Side-chain changes in a minibinder against a plant CXXC motif zinc binding protein

The binder covers an acidic surface of strands and loops on a CXXC motif containing zinc binding protein from Pentapetalae, where glutamates surround a tyrosine and a proline. All structures and outcomes here are computed, and none has been checked by experiment.

Target sequence: MVNYVLKITADLENLTNLQPSGGCDDPNFPYLFKLKCERCGEVTQKETCVTLNETFTPPGGRGTCHLVQKCKFCGREGNVTMIPGKGRPLTLEDSEGGEHAPLMVFDCRGYEPIDFGFGGFWKAEAESGTKFDEIDLSSGEEFTEYDEKGECPVMISNFRASFTVTK

Starting binder, 70 residues: QQEEEESEESKILKALKKILRFLFRVIHKILQAIEEAKEAGDDELKEELLEIFRKVKKMEKKVLFLIRNQ

Co-folded model of the target and the binder:
């Protein structure tokens, strides 16, 4: 079993606290990524979606997890379990310093998570107090809006993620 | 060789992505114009440009919706 920390960063202009709309532990937030089989190296074609509120019993009937997956190429079975409580928003200071913010930890068995997908359902806020609650990053293109209260544009660009092995 | 594998991707999806990038460029130009109107103290022009900006954002959202449903 291997624990992976999902971390994100982005270039923020006039925005701070980029995070899932309900926070990193939002039970409905769809964490999207592909899986690489540890046995054969085959990568899933489609992103898998895991959420805290959707749980499964692995084969063998012990405990719960958030995904059960069988490799289409070699038949290896594995699972993924989310570990909440470790995430935080990406701040403007993080962005300016080139820092990443952790979002979620995944206990992965049989698989390596890769290629996190920035979907919809993000939020951020401006210094003026304006809330941007319906940020959709799924196209891969920049998010750009106008903060009418602050009289300035706001932007999220160059967003990227990594999975880092931890114990 | 890679071109043949990429041709399996929907031509409609590729066109929608090009439209989205075009809208993105238009949005940046409008924001630049809004800033210039603000600096000139031309509140009437600023508001007219904001109206245009809002319309273009609605178009962007529609294109994003279409891409998501491909």

The binder meets this surface with two helices. Each mutant is made from, and compared with, the best design so far, called the current lead. Mutated residues always belong to the binder, and their contact partners to the target.

Arg54→Asn replaces a second-helix residue that forms a salt bridge with the target's Glu148. The mutant ranks worse, and the model cannot place it reliably. Short, neutral asparagine probably cannot replace arginine's reach and charge.

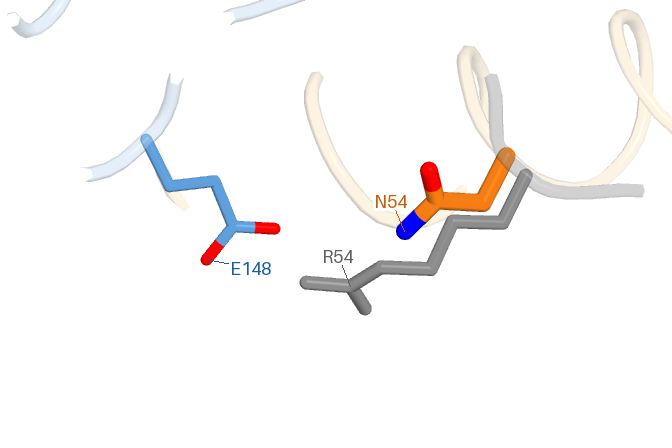
Arg54→Asn beside Glu148, with the old side chain gray, the new one orange and target residues blue. The close-ups each come from a single predicted structure, whose polar contacts are dashed; only those that persist from model to model count as bonds in the text.

Arg21→Lys + Lys46→Ile + Arg68→Phe alters a residue grazing Glu141 and two that pair with Glu151 and Asp136, respectively. It comes out behind in the prediction, with an uncertain placement. Losing two salt bridges is a plausible cause.

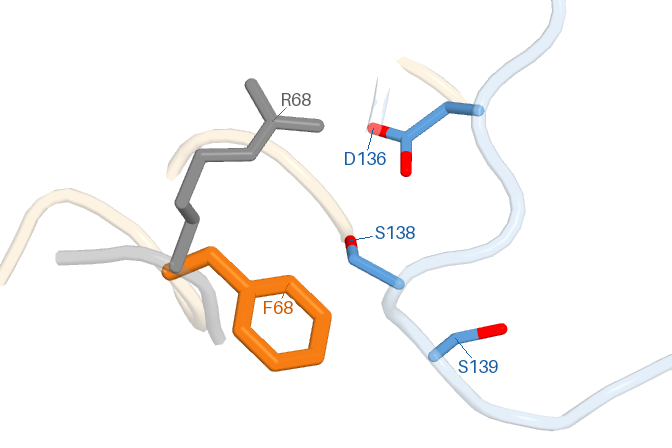
Arg68→Phe with the target's Asp136, Ser138 and Ser139.

In Ile34→Leu + Lys46→Trp + Lys57→His, the original isoleucine rests on Tyr146, Lys46 pairs with Glu151, and Lys57 lies against Glu145 while hydrogen-bonding to the Thr144 backbone. Predicted binding weakens sharply, and no dependable arrangement emerges. Giving up two positive charges likely suits this acidic surface poorly.

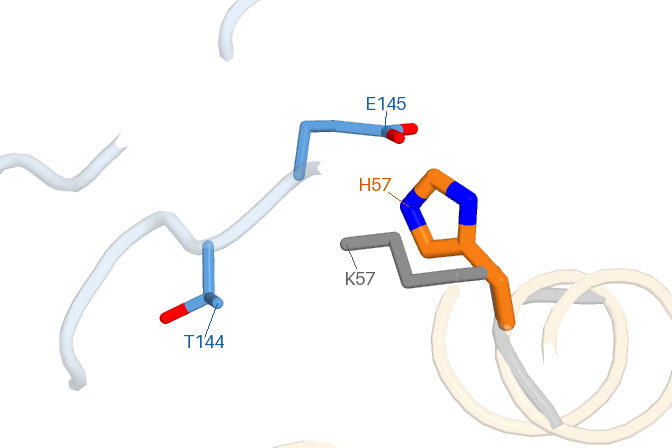
Lys57→His overlaid on the earlier design's pose, near Thr144 and Glu145.

Arg21→Ile + Lys38→Pro changes the first helix's light touch on Glu141 and its hydrogen bond to the Glu151 backbone. The mutant ranks far worse and has no trustworthy pose. Proline cannot donate that bond and may distort the helix, though its effect is not isolated.

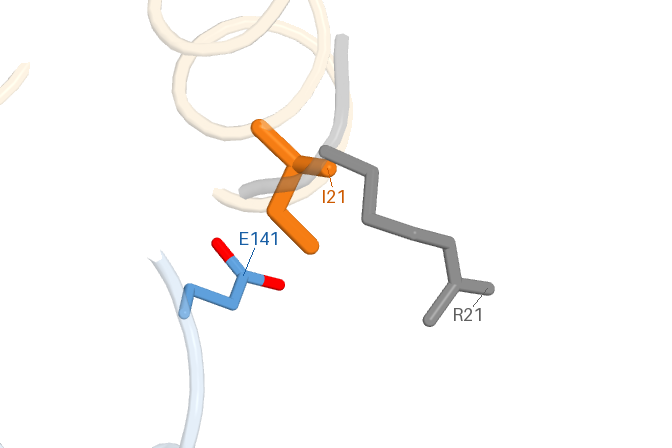
Arg21→Ile beside the target's Glu141.

His28→Gln + Phe53→Asn replaces a histidine hydrogen-bonded to Glu142 and a ring lying against Glu145 and Tyr146. The pair is predicted to diminish binding greatly, leaving the binder's position unresolved. Disturbing contacts on both helices at once may be too costly.

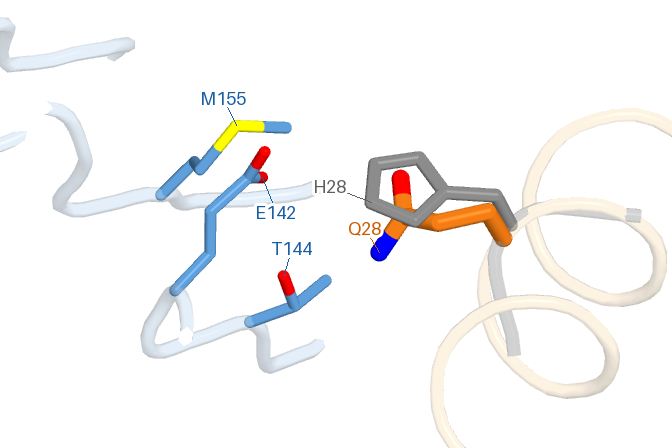
His28→Gln superimposed on the earlier design's pose, with Glu142, Thr144 and Met155.

Gln32→Asp + Glu35→Met involves two first-helix residues without lasting target contacts. It comes out ahead in the prediction and becomes the current lead. Met35 settles on Pro153, His28 adds packing against Glu142, and Asp32 remains unengaged. Trading a negative charge for nonpolar contact with proline could explain the gain, although neither mutation is tested alone.

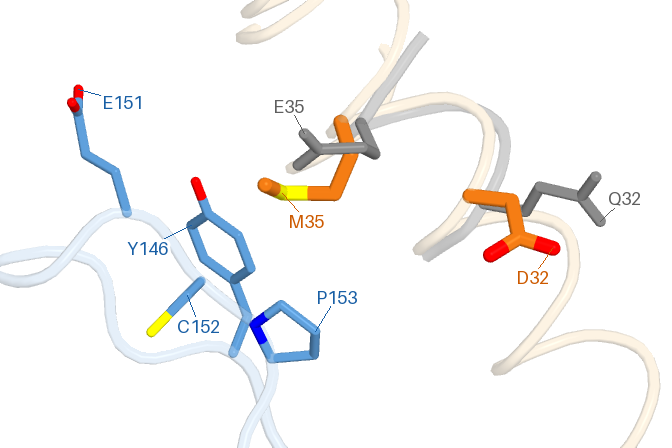
Glu35→Met and Gln32→Asp, with Tyr146, Glu151, Cys152 and Pro153.

Arg21→Ile + Phe24→Ile + Leu31→Gly changes three first-helix residues: Arg21 brushes Glu141, Phe24 covers Glu141 and Glu142, and Leu31 sits on Tyr146 and Pro153. The combination is predicted to weaken binding. Both isoleucines pack against Glu141, Ile24 also against Glu142, and the second helix gains contacts, but Gly31 only skims Pro153. Glycine probably leaves a gap and loosens the helix.

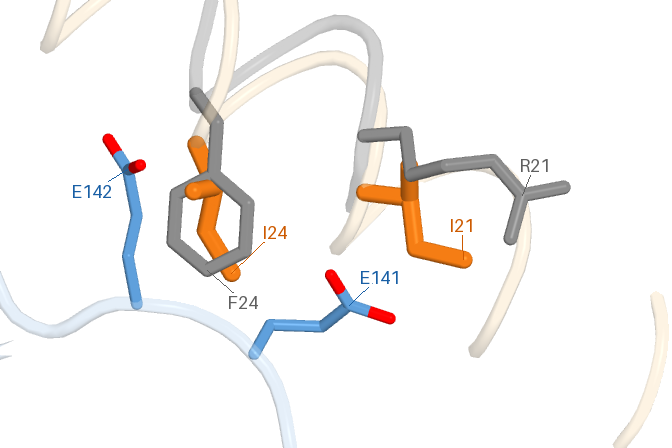
Phe24→Ile and Arg21→Ile beside Glu141 and Glu142.

Phe24→Ile alone replaces the ring over Glu141 and Glu142. It is predicted to boost binding greatly and is carried forward. Ile24 keeps both contacts, while Arg21 now packs against Glu141 and forms a salt bridge with it. The smaller side chain may let the helix sit closer, a benefit apparently outweighed by the accompanying mutations in the previous mutant.

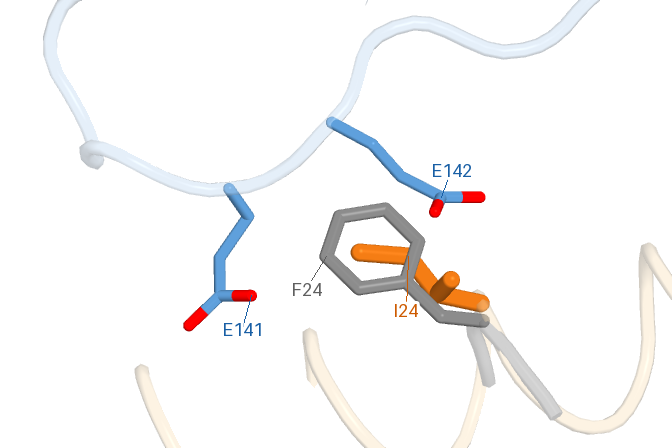
Phe24→Ile with the target's Glu141 and Glu142.

Met35→Gln + Leu50→Ile + Leu64→Phe alters the packing on Pro153 and Tyr146 and a faint contact with Asp136 and Ser139. This mutant falls far behind in the prediction. Gln35 and Ile50 keep their predecessors' partners, and Phe64 makes fuller contact, so the contacts do not explain the drop.

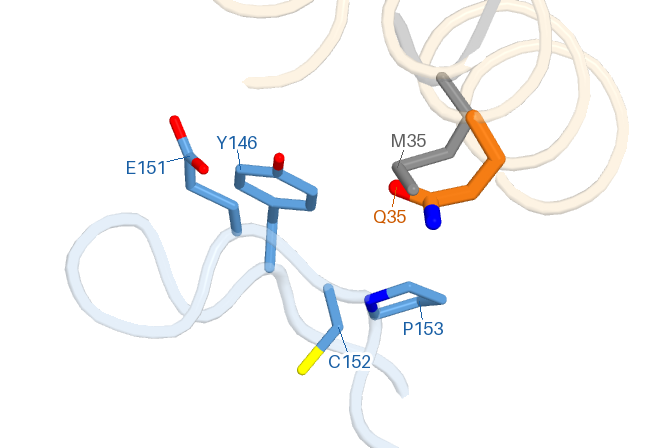
Met35→Gln with Tyr146, Glu151, Cys152 and Pro153.

Ile27→Leu + Leu64→Pro changes one residue resting on Thr144 and another at the fringe of Asp136 and Ser139. The ranking is essentially unchanged, and the current lead stays. Leu27 and Pro64 touch the target only lightly. Added contacts, including a hydrogen bond from Arg68 to Ser138, may compensate.

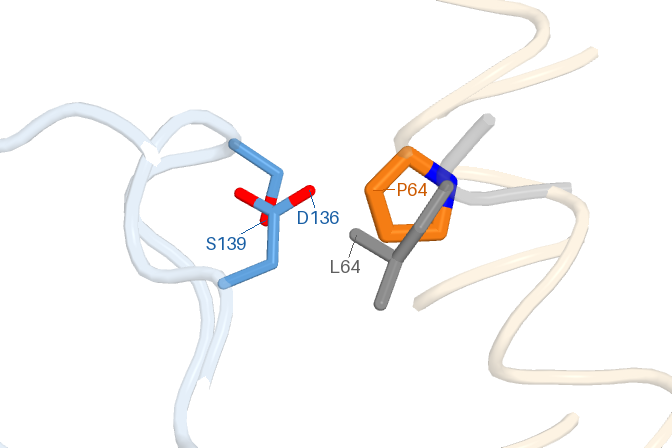
Leu64→Pro near the target's Asp136 and Ser139.

Leu50→His + Phe53→Lys + Lys57→Arg reworks the second helix where it lies along Thr144, Glu145 and Tyr146. It ranks much worse, and the model finds no convincing placement. Polar replacements for both nonpolar neighbors of Tyr146 likely cost more than added positive charge returns.

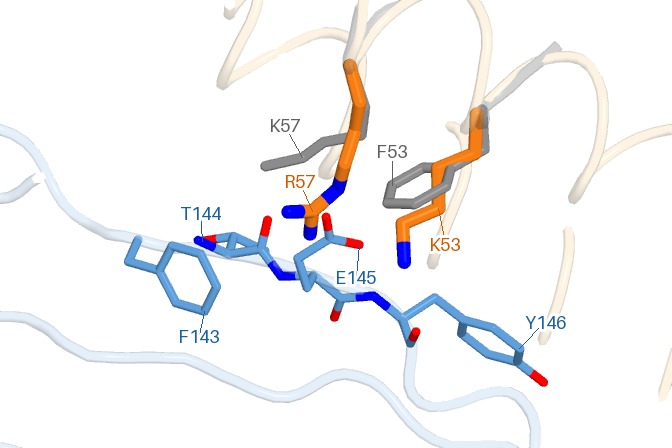
Lys57→Arg and Phe53→Lys laid onto the earlier design's pose, with Phe143, Thr144, Glu145 and Tyr146.

His28→Tyr + Lys38→Ser replaces residues that pack against and hydrogen-bond to Glu142 and the Glu151 backbone, respectively. Predicted binding diminishes. Tyr28 preserves the Glu142 contacts and also reaches Met155, whereas Ser38 loses hold of the target. Serine's short reach is the likelier cause.

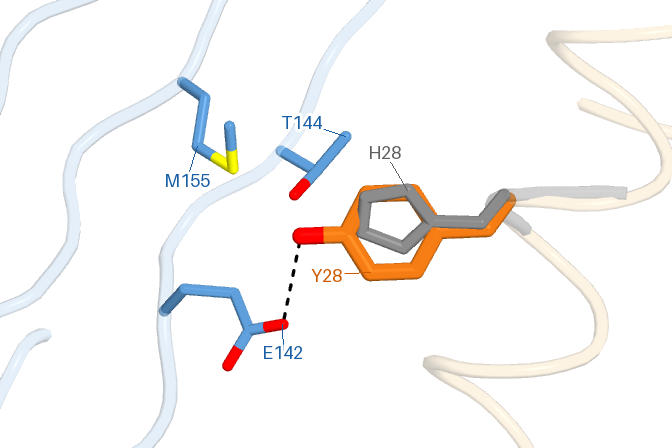
His28→Tyr with Glu142, Thr144 and Met155.

Phe53→Met exchanges the ring on Glu145 and Tyr146 for a flexible nonpolar chain. The prediction comes out about level, and the mutation is not kept. Met53 makes no persistent contact and Met35 leaves Pro153, while Leu50 gains Glu148. The ring therefore seems dispensable, at least with a nonpolar replacement.

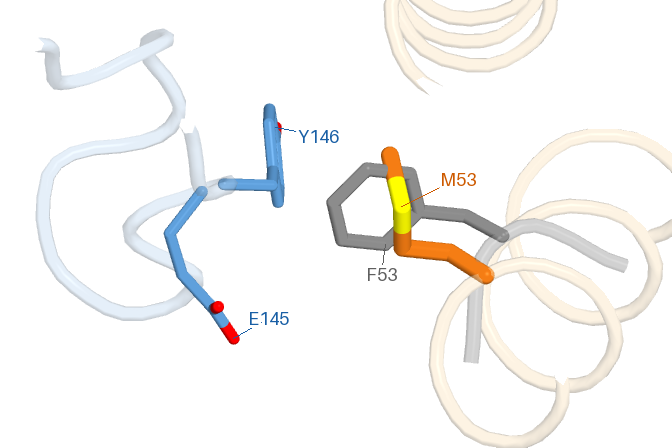
Phe53→Met beside the target's Glu145 and Tyr146.

Ile27→Val + Leu31→Phe + Phe53→Tyr changes residues lying on Thr144, Tyr146 and the Glu145–Tyr146 pair, respectively. The set is predicted to weaken binding substantially. Val27 nearly loses Thr144, Phe31 spreads across Thr144 to Tyr146 and Pro153, and Tyr53 hydrogen-bonds to Glu145 and the Tyr146 backbone. These added contacts do not account for the result, although central crowding is possible.

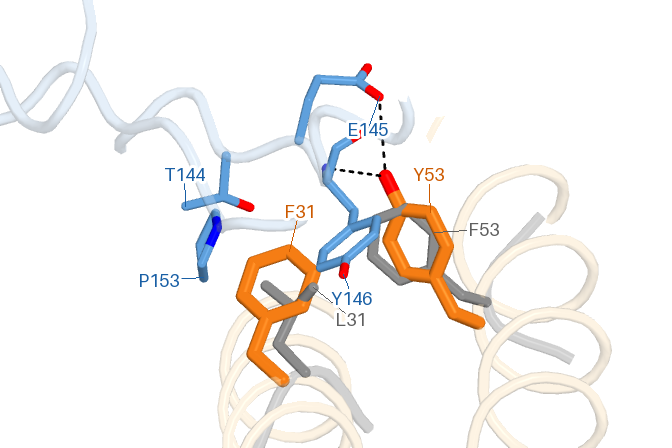
Leu31→Phe and Phe53→Tyr with Thr144, Glu145, Tyr146 and Pro153.

Lys17→Arg + Leu50→Ile + Ile67→Met alters the leucine on Tyr146 and two residues that make no sustained contact. It ranks better and becomes the current lead. Arg17 pairs with Glu141 and hydrogen-bonds to the Ser139 backbone, Met67 rests on Ser139, and Ile50 retains Tyr146. Arg54 adds bonds to Glu145 and the Tyr146 backbone. Extra grip on the target's loop may help, but no single mutation can be credited.

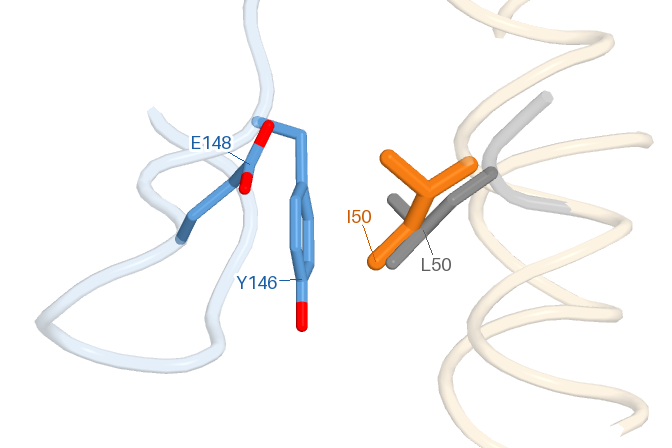
Leu50→Ile with the target's Tyr146 and Glu148.

Glu6→Asp shortens a first-helix residue lying away from the target. Predicted binding is about the same, and the current lead is retained. Asp6 also makes no steady contact, so little effect is expected from an exchange that preserves charge.

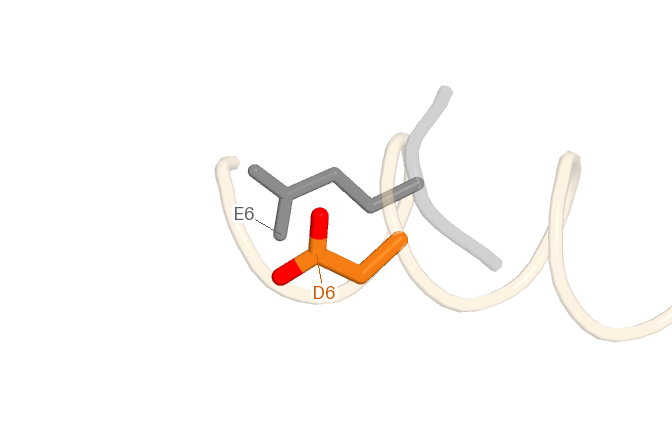
Glu6→Asp, with no target residue close enough to be drawn.

The best design carries Lys17→Arg + Phe24→Ile + Gln32→Asp + Glu35→Met + Leu50→Ile + Ile67→Met. It ranks far better than the start, and its interface is predicted with confidence.

Final binder: QQEEEESEESKILKALRKILRFLIRVIHKILDAIMEAKEAGDDELKEELIEIFRKVKKMEKKVLFLMRNQ

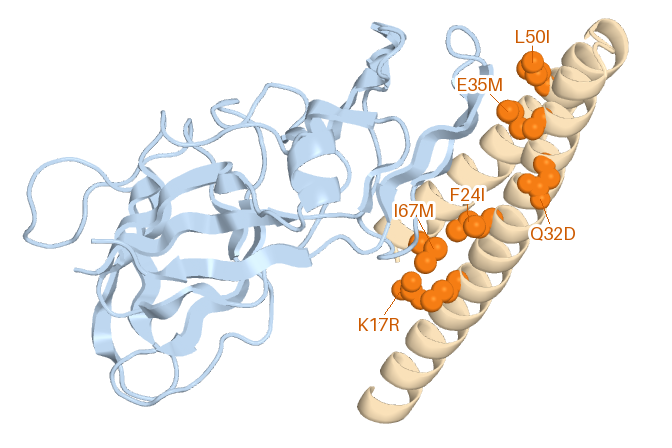
The whole final complex, with the target pale blue, the binder pale orange and side chains that differ from the start as orange spheres.

The predictions favor a nonpolar center ringed by long, positive side chains. In the center, the binder's Leu31, Ile34, Met35, Ile50 and Phe53 cover the target's Tyr146 and Pro153, with Ile27 on Thr144 and methionine tolerated at 53. Over Glu141 and Glu142, position 24 favors isoleucine over phenylalanine, the clearest single gain. Around the edge, Arg17 and Arg21 meet Glu141, Lys38 and Lys46 meet Glu151, Arg54 meets Glu145 and Glu148, and Arg68 meets Asp136. His28 and Lys57 add hydrogen bonds to Glu142 and the Thr144 backbone.

The predictions disfavor asparagine at 54. On the less certain evidence of combined mutations, they also disfavor removing the lysines at 38, 46 and 57, placing glycine or a bulky ring at 31, and introducing polar residues around Tyr146. Additional contacts alone do not ensure stronger predicted binding.